Recognition of a leucine-rich repeat protein by a minibinder

The target is a leucine-rich repeat domain-containing protein from Phocaeicola plebeius, and the sequence used here may represent a single domain of it. The site consists of a short, exposed β-strand and the neighboring loops, which carry several aromatic side chains. The binder is a 92-residue miniprotein. All structures and binding effects described here are computed, and none has been measured by experiment.

Target sequence: MNCKNLKSIDIPASVTTLGRWIFEGCANLKDITLHEGLTTLSASTFYGCGITEIDIPTTVSEIPDYCFGETKLTTITIPSTVKSVGFGAFYRCI

Starting binder sequence: GIKIHMETDPDLPFLRSARRAARRIARELARRGRLFERRAVTVRDRDGRLITVQVMLVPEDDGVYDLMVDFLWFNDDGDLVILNATEEFRLQ

Computed backbone of the complex, before any changes:
Amino acid sequence: MNCKNLKSIDIPASVTTLGRWIFEGCANLKDITLHEGLTTLSASTFYGCGITEIDIPTTVSEIPDYCFGETKLTTITIPSTVKSVGFGAFYRCI
Amino acid sequence: GIKIHMETDPDLPFLRSARRAARRIARELARRGRLFERRAVTVRDRDGRLITVQVMLVPEDDGVYDLMVDFLWFNDDGDLVILNATEEFRLQ
């Protein structure tokens, strides 16, 4: 399946780690569901995808560098369990 | 939860001291050849607001750099505001 055509994805609850750039080129990806099994995001995990909102599980403690760069986010509510927000995490979102 | 707002206006008056700090850091990084190195400082504006400035200098051409800056502060509602700015920087 071509990532450009992907509009939604439900990341399985068994996934604990999302890698770098896994949604690169997924500009039409608007709905991403994450589950409480997820603990680790990586640099640029959501870079360039089309999300305008996303719910971050409370099991995540860090928003890494460029994690949401070039997305369509204008605001985001992150759980208080997130202890750090990386450099450029929201680079060019607007 | 902590609400984060993405600010777009790089010329907000209360950021004057923070912008000045970013340029001082950029001059030091460029003078010492410290490229792609992240530096951070917290400054206080005239009203006592703490602004965290994160800076990185990225080479673009001979003697020309992209100065990449994140400005972070809390607004009156207690929400985090982030302004991501990039400007051309030249060492004199």
């Amino acid at each position: 399946m071509n990532c450009k055509n992907l509009k939604s994805i439900d990341i399985p609850a068994s996934v604990t780690t999302l890698g770098r750039w896994i949604f690169e080129g997924c500009a039409n990806l608007k709905d991403i569901t994450l589950h409480e099994g997820l603990t680790t995001l990586s640099a640029s995990t959501f870079y360039g995808c089309g999300i305008t909102e996303i719910d971050i599980p409370t099991t995540v403690s860090e928003i890494p560098d460029y994690c949401f760069g070039e997305t369509k986010l204008t605001t985001i509510t992150i759980p208080s369990t997130v202890k750090s927000v990386g450099f450029g995490a929201f680079y060019r979102c607007i | 939860g902590i609400k984060i707002h993405m600010e777009t206006d790089p010329d907000l008056p209360f950021l004057r001291s923070a912008r000045r700090a970013a340029r001082r850091i950029a001059r030091e990084l460029a003078r010492r050849g410290r490229l792609f190195e992240r530096r951070a400082v917290t400054v206080r504006d005239r009203d006592g607001r703490l602004i965290t400035v994160q800076v990185m200098l990225v080479p673009e051409d001979d003697g020309v750099y992209d100065l990449m800056v994140d400005f972070l502060w809390f607004n009156d509602d207690g929400d985090l505001v982030i302004l991501n700015a990039t400007e051309e920087f030249r060492l004199q």

In the starting model, the binder's first strand pairs with the target. Binder Ile2, Ile4 and Met6 form backbone hydrogen bonds with target Ile78, Ile76 and Thr74, respectively. Other binder strands lie against target Phe87, Phe90 and Tyr91, and a binder loop reaches target Asp65. Each variant carries changes to the binder and is compared with the reference, the best design up to that point.

The predicted consequence of Met6Tyr for complex formation is a loss. In the reference, this first-strand methionine lies against target Leu73, Thr74, Thr75 and Phe90. With tyrosine, the binder has no reliably modelled position on the target. A rigid ring with a polar tip may be hard to fit where an aliphatic chain rests, and methionine stays.

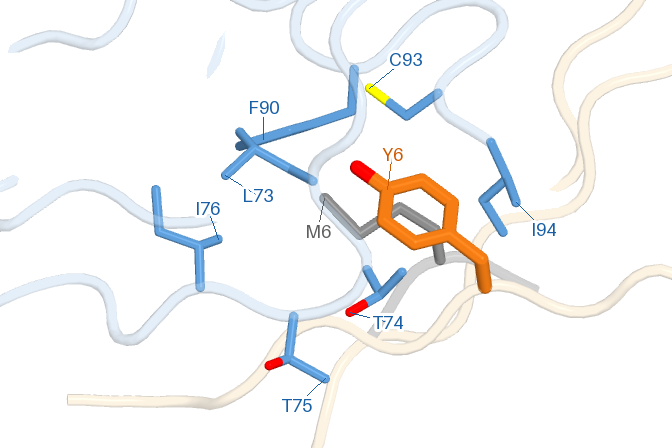
Met6Tyr near target Leu73, Thr74, Thr75 and Phe90, with the old side chain in gray, the new one in orange and target residues in blue. These views use one predicted model apiece and draw its polar contacts as dashes; a bond that most other predictions lack is treated as absent in the text.

The binder bearing Ile4Trp is predicted to underperform the reference. Ile4, in the middle of the pairing strand, sets its side chain among target Ile76, Ile78 and Phe90. The tryptophan variant yields no dependable model of the complex. The indole plausibly has the wrong shape for this hydrophobic patch, and the change is discarded.

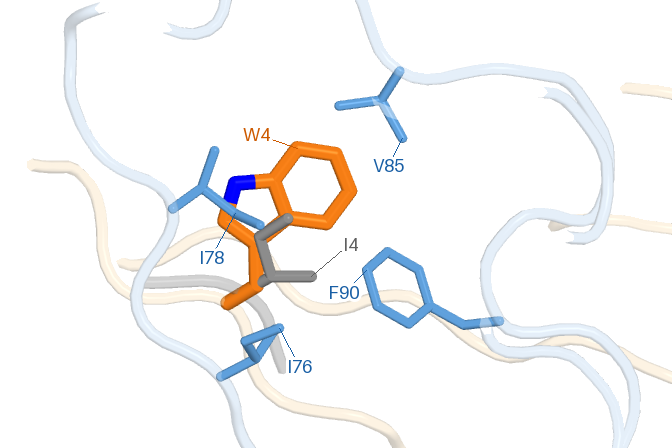
Ile4Trp beside target Ile76, Ile78, Val85 and Phe90.

For Gln54Arg, the predicted outcome is a large gain of affinity. Glutamine, on the binder's third strand, only rests against target Phe87. Arginine keeps that contact and adds hydrogen bonds to the backbone of target Val85 and Gly86. Its long chain and guanidinium group suit a loop with exposed carbonyl oxygens, which probably explains the gain. Elsewhere, binder Met6 now touches target Ile76, and binder Asn84 gains a hydrogen bond to the backbone of target Phe90. This variant becomes the reference.

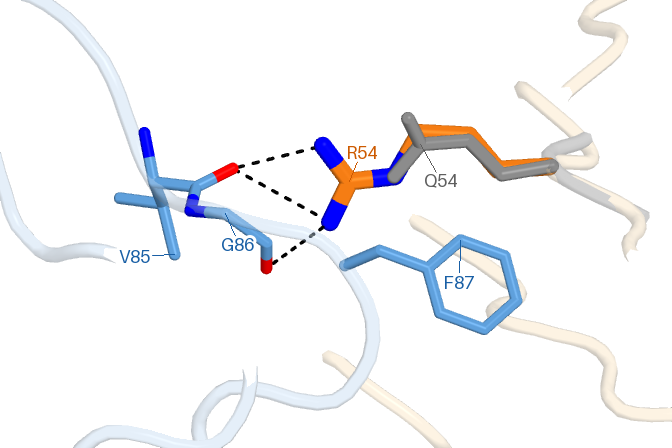
Gln54Arg beside target Val85, Gly86 and Phe87.

The Asp70Gln variant is computed to be a severely impaired binder. Asp70, on the fourth strand, contacts target Phe87 and hydrogen bonds to the backbone of target Gly88. With glutamine, the placement of the binder becomes uncertain. Glutamine can also accept hydrogen bonds, but it is longer and uncharged, so the reach or charge of aspartate appears to matter. Aspartate is retained.

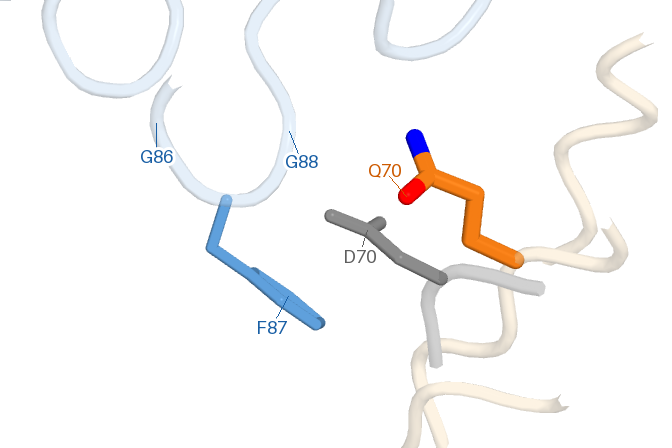
Asp70Gln beside target Gly86, Phe87 and Gly88.

Following His5Arg, predicted affinity is roughly maintained. Either side chain lies against target Thr75, although the variant loses the contact between binder Met6 and target Ile76. Side chains alternate sides along a strand, so position 5 should point away from the hydrophobic patch that its neighbors occupy, which may explain the tolerance. The reference keeps histidine.

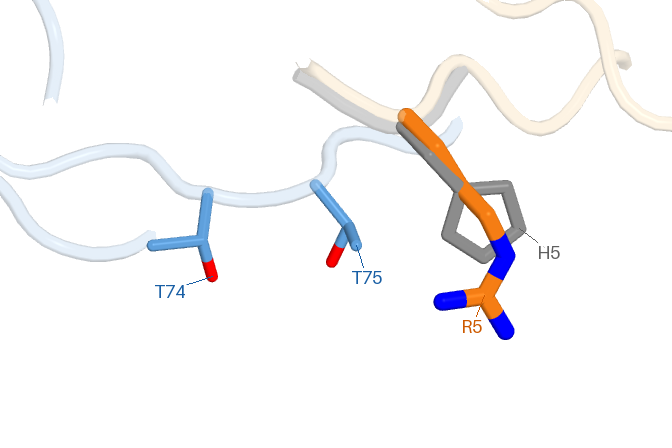
His5Arg beside target Thr74 and Thr75.

The computed consequence of Ile4Phe is a large loss in complex formation. Isoleucine fits against target Ile76, Ile78 and Phe90, but with phenylalanine the model settles on no trustworthy arrangement. Both aromatic replacements are thus disfavored, and the smaller ring is no remedy, which suggests that shape matters here more than hydrophobicity alone. Isoleucine remains.

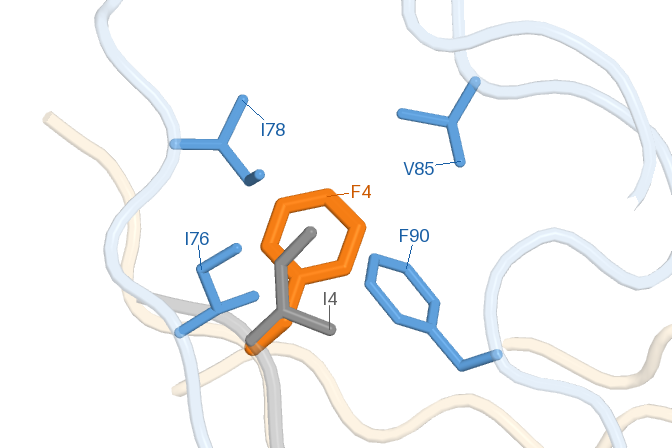
Ile4Phe beside target Ile76, Ile78, Val85 and Phe90.

The binder bearing Lys3Ala/Met68Ser is expected to underperform the reference. On the first strand, lysine lies against target Thr75, whereas alanine only grazes target Ile76 and Thr77. On the fourth strand, methionine spans target Phe87 and Tyr91, whereas serine reaches only Phe87. Binder Thr86 comes into contact with target Tyr91, apparently without making up the difference. Both changes remove nonpolar surface, so neither can be singled out, and neither is kept.

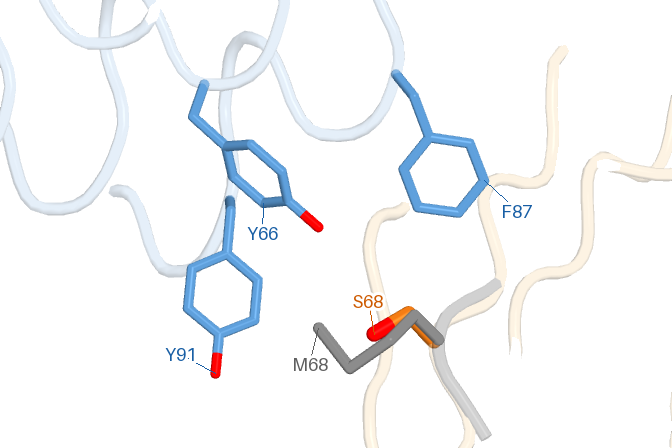
Met68Ser beside target Tyr66, Phe87 and Tyr91.

For Asn84Leu, the predicted outcome is a large loss of affinity. Asn84, on the fifth strand, sits against target Gly88, Phe90 and Tyr91 and hydrogen bonds to the backbone of the latter two. The leucine variant cannot be placed on the target with confidence. Leucine is close to asparagine in size but has no amide, so it would probably cover polar backbone groups without offering them a partner. Asparagine stays.

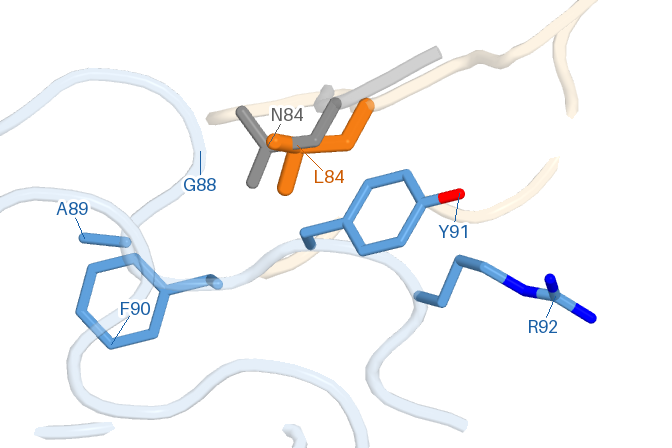
Asn84Leu beside target Gly88, Ala89, Phe90, Tyr91 and Arg92.

The Met6Ile variant is modelled as an improved binder. Isoleucine preserves the backbone hydrogen bond with target Thr74 and the contacts with Leu73, Thr74 and Phe90, while giving up those that methionine makes with Thr75 and Ile76. The contacts alone therefore do not explain the improvement. A β-branched side chain favors strand geometry and has less flexibility to lose on binding, which may steady this end of the pairing. The change is carried into the new reference.

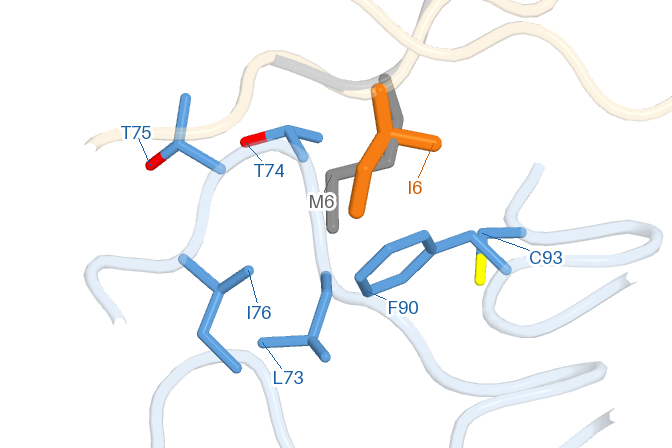
Met6Ile beside target Leu73, Thr74, Thr75, Ile76, Phe90 and Cys93.

Following Ile6Ser/Arg38Phe, predicted affinity decreases sharply. In the reference, Ile6 covers target Leu73 and Phe90, and Arg38, in a binder loop, forms a salt bridge with target Asp65. The variant gives no reliable picture of the complex. Serine removes hydrophobic bulk from the pairing strand, and phenylalanine replaces a charge with a ring. Either or both could be responsible, and both are dropped.

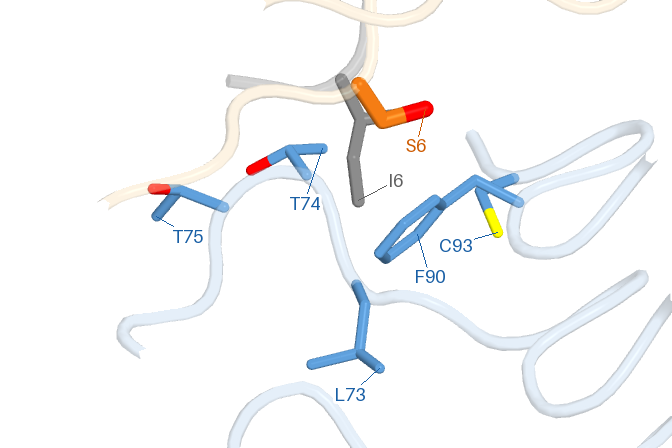
Ile6Ser beside target Leu73, Thr74, Thr75, Phe90 and Cys93.

The predicted consequence of Ile82Leu for complex formation is a large loss. Both isomers touch target Phe90 from the binder's fifth strand, so the visible differences lie elsewhere. Binder Ile4 loses its side-chain contacts with target Ile76 and Phe90, and binder Ile2 loses target Ser80. Moving the branch point by one carbon seems to disturb the way the first strand sits on the target. The reference keeps isoleucine.

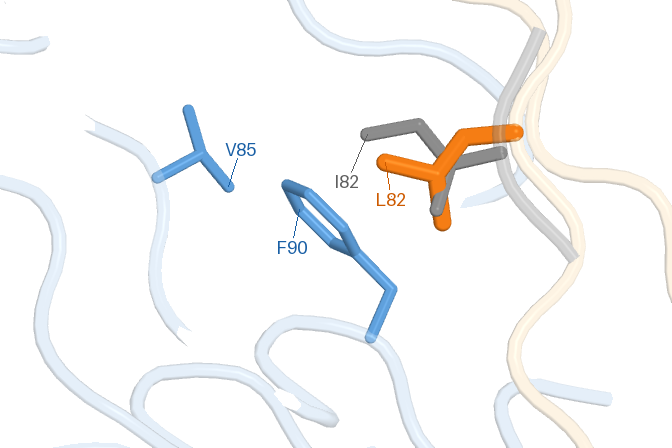
Ile82Leu beside target Val85 and Phe90.

The binder bearing Ile4Val is computed to underperform the reference. Valine retains the backbone hydrogen bond with target Ile76 and the contacts with Ile76 and Ile78, but no longer reaches Phe90. Binder Ile2 also loses its contact with target Ser80. Since valine is β-branched too, the missing methyl group is the likely cause, leaving the patch incompletely filled. The change is not kept.

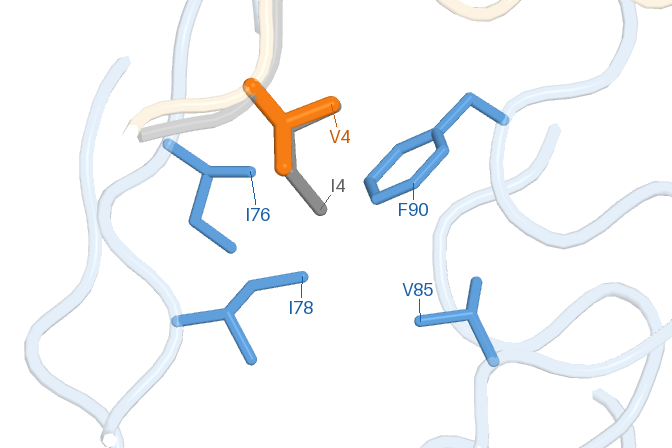
Ile4Val beside target Ile76, Ile78, Val85 and Phe90.

For Arg38Thr, the predicted outcome is essentially no change in affinity. The salt bridge with target Asp65 disappears, and threonine makes only a glancing contact with target Phe87. An ion pair near solvent often contributes little, because water serves both partners nearly as well, and that may be the case here. With no clear advantage to the variant, the reference stands.

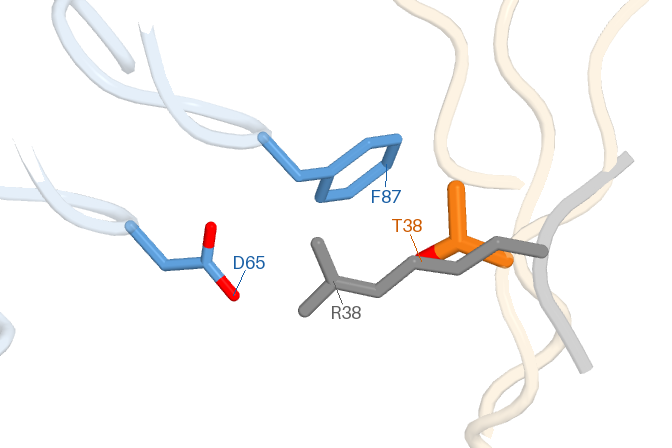
Arg38Thr beside target Asp65 and Phe87.

The Phe14Glu/Arg38Val variant is predicted to be an improved binder. Valine gives up the salt bridge with target Asp65 and rests against target Phe87, adding nonpolar cover to the ring. Position 14, in the binder's first helix, has no persistent contact with the target as either phenylalanine or glutamate. The valine contact is a plausible source of the gain, but glutamate could act through the binder's own fold or charge, and the two effects are not separated. Both changes enter the reference.

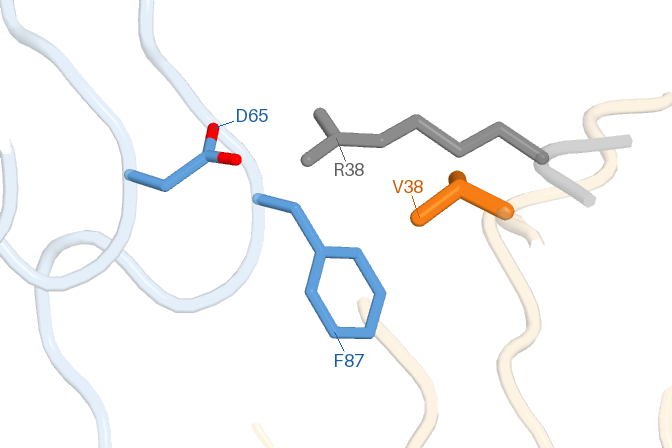
Arg38Val beside target Asp65 and Phe87.

Following Ile4Met, modelled affinity decreases steeply. Methionine keeps the backbone hydrogen bond with target Ile76 and touches Ile76, Ile78 and Phe90, just as isoleucine does. The only contact lost is between binder Ile2 and target Ser80, which hardly explains so large an effect. A flexible, unbranched chain may hold the strand less firmly. Together with the aromatic and valine variants, this suggests that the position needs both the size and the shape of isoleucine, which is retained.

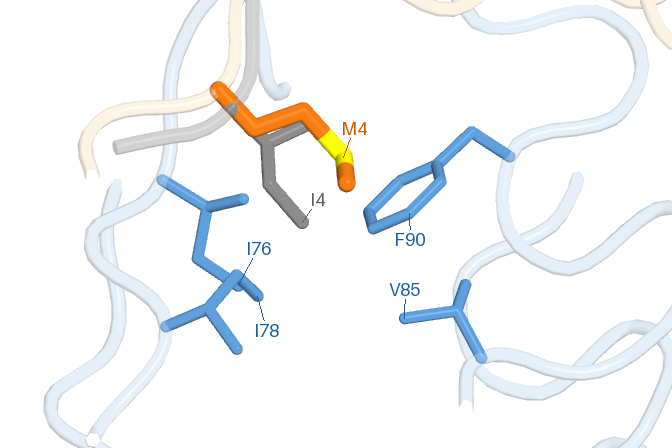
Ile4Met beside target Ile76, Ile78, Val85 and Phe90.

The computed consequence of Arg54Glu for complex formation is a large loss. Glutamate still touches target Phe87, but the hydrogen bonds to the backbone of Val85 and Gly86 are gone. Binder Asn84 also loses its contacts with target Gly88 and Phe90, including the hydrogen bond to Phe90. A carboxylate cannot donate to carbonyl oxygens and may repel them. Glutamine can donate but is shorter and lacks these bonds too, so both reach and donor chemistry appear necessary. Arginine stays.

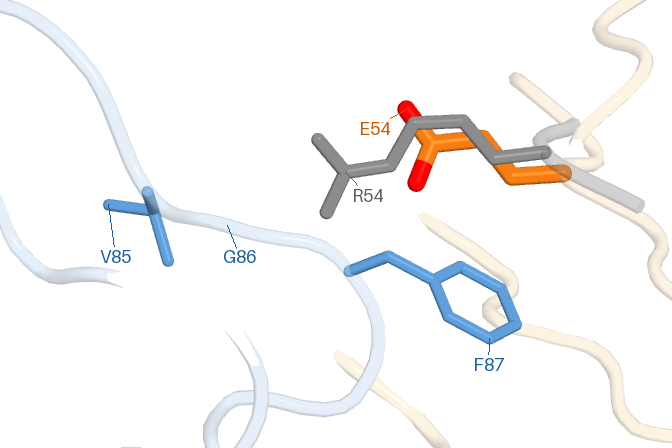
Arg54Glu beside target Val85, Gly86 and Phe87.

The best design overall carries Met6Ile/Phe14Glu/Arg38Val/Gln54Arg. It is predicted to bind far better than the starting design, and its interface is modelled with confidence.

Final binder sequence: GIKIHIETDPDLPELRSARRAARRIARELARRGRLFEVRAVTVRDRDGRLITVRVMLVPEDDGVYDLMVDFLWFNDDGDLVILNATEEFRLQ

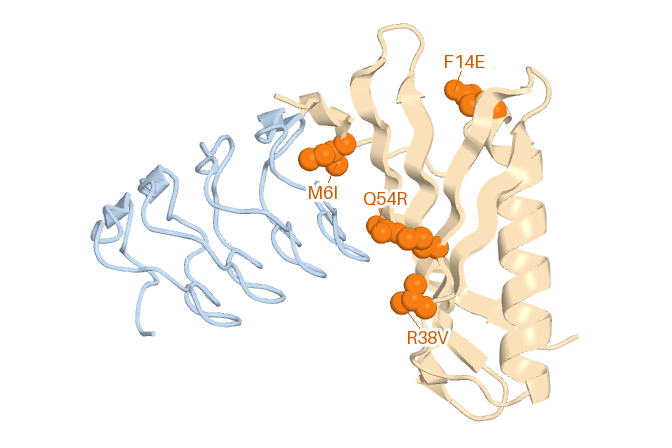
The whole final complex, with the target in pale blue, the binder in pale orange and the side chains that differ from the start as orange spheres.

Against this target, the predictions favor a binder strand that pairs with the backbone of target Thr74, Ile76 and Ile78 and presents branched aliphatic side chains to the adjoining hydrophobic patch. Isoleucine is preferred at binder positions 4, 6 and 82, all of which touch target Phe90. Aromatic rings at 4, tyrosine at 6, valine or methionine at 4 and leucine at 82 are all disfavored. Binder position 5 accepts histidine or arginine, whereas shortening Lys3 and Met68 together is best avoided.

Along the target loop from Val85 to Tyr91, the predictions favor polar side chains matched to the backbone: binder Arg54 for Val85 and Gly86, Asp70 for Gly88, and Asn84 for Phe90 and Tyr91. An acid at 54, a longer neutral amide at 70 or leucine at 84 carries a large predicted cost. Around these hydrogen bonds, binder Val38, Met56 and Met68 give nonpolar cover to target Phe87, and the salt bridge to target Asp65 appears dispensable.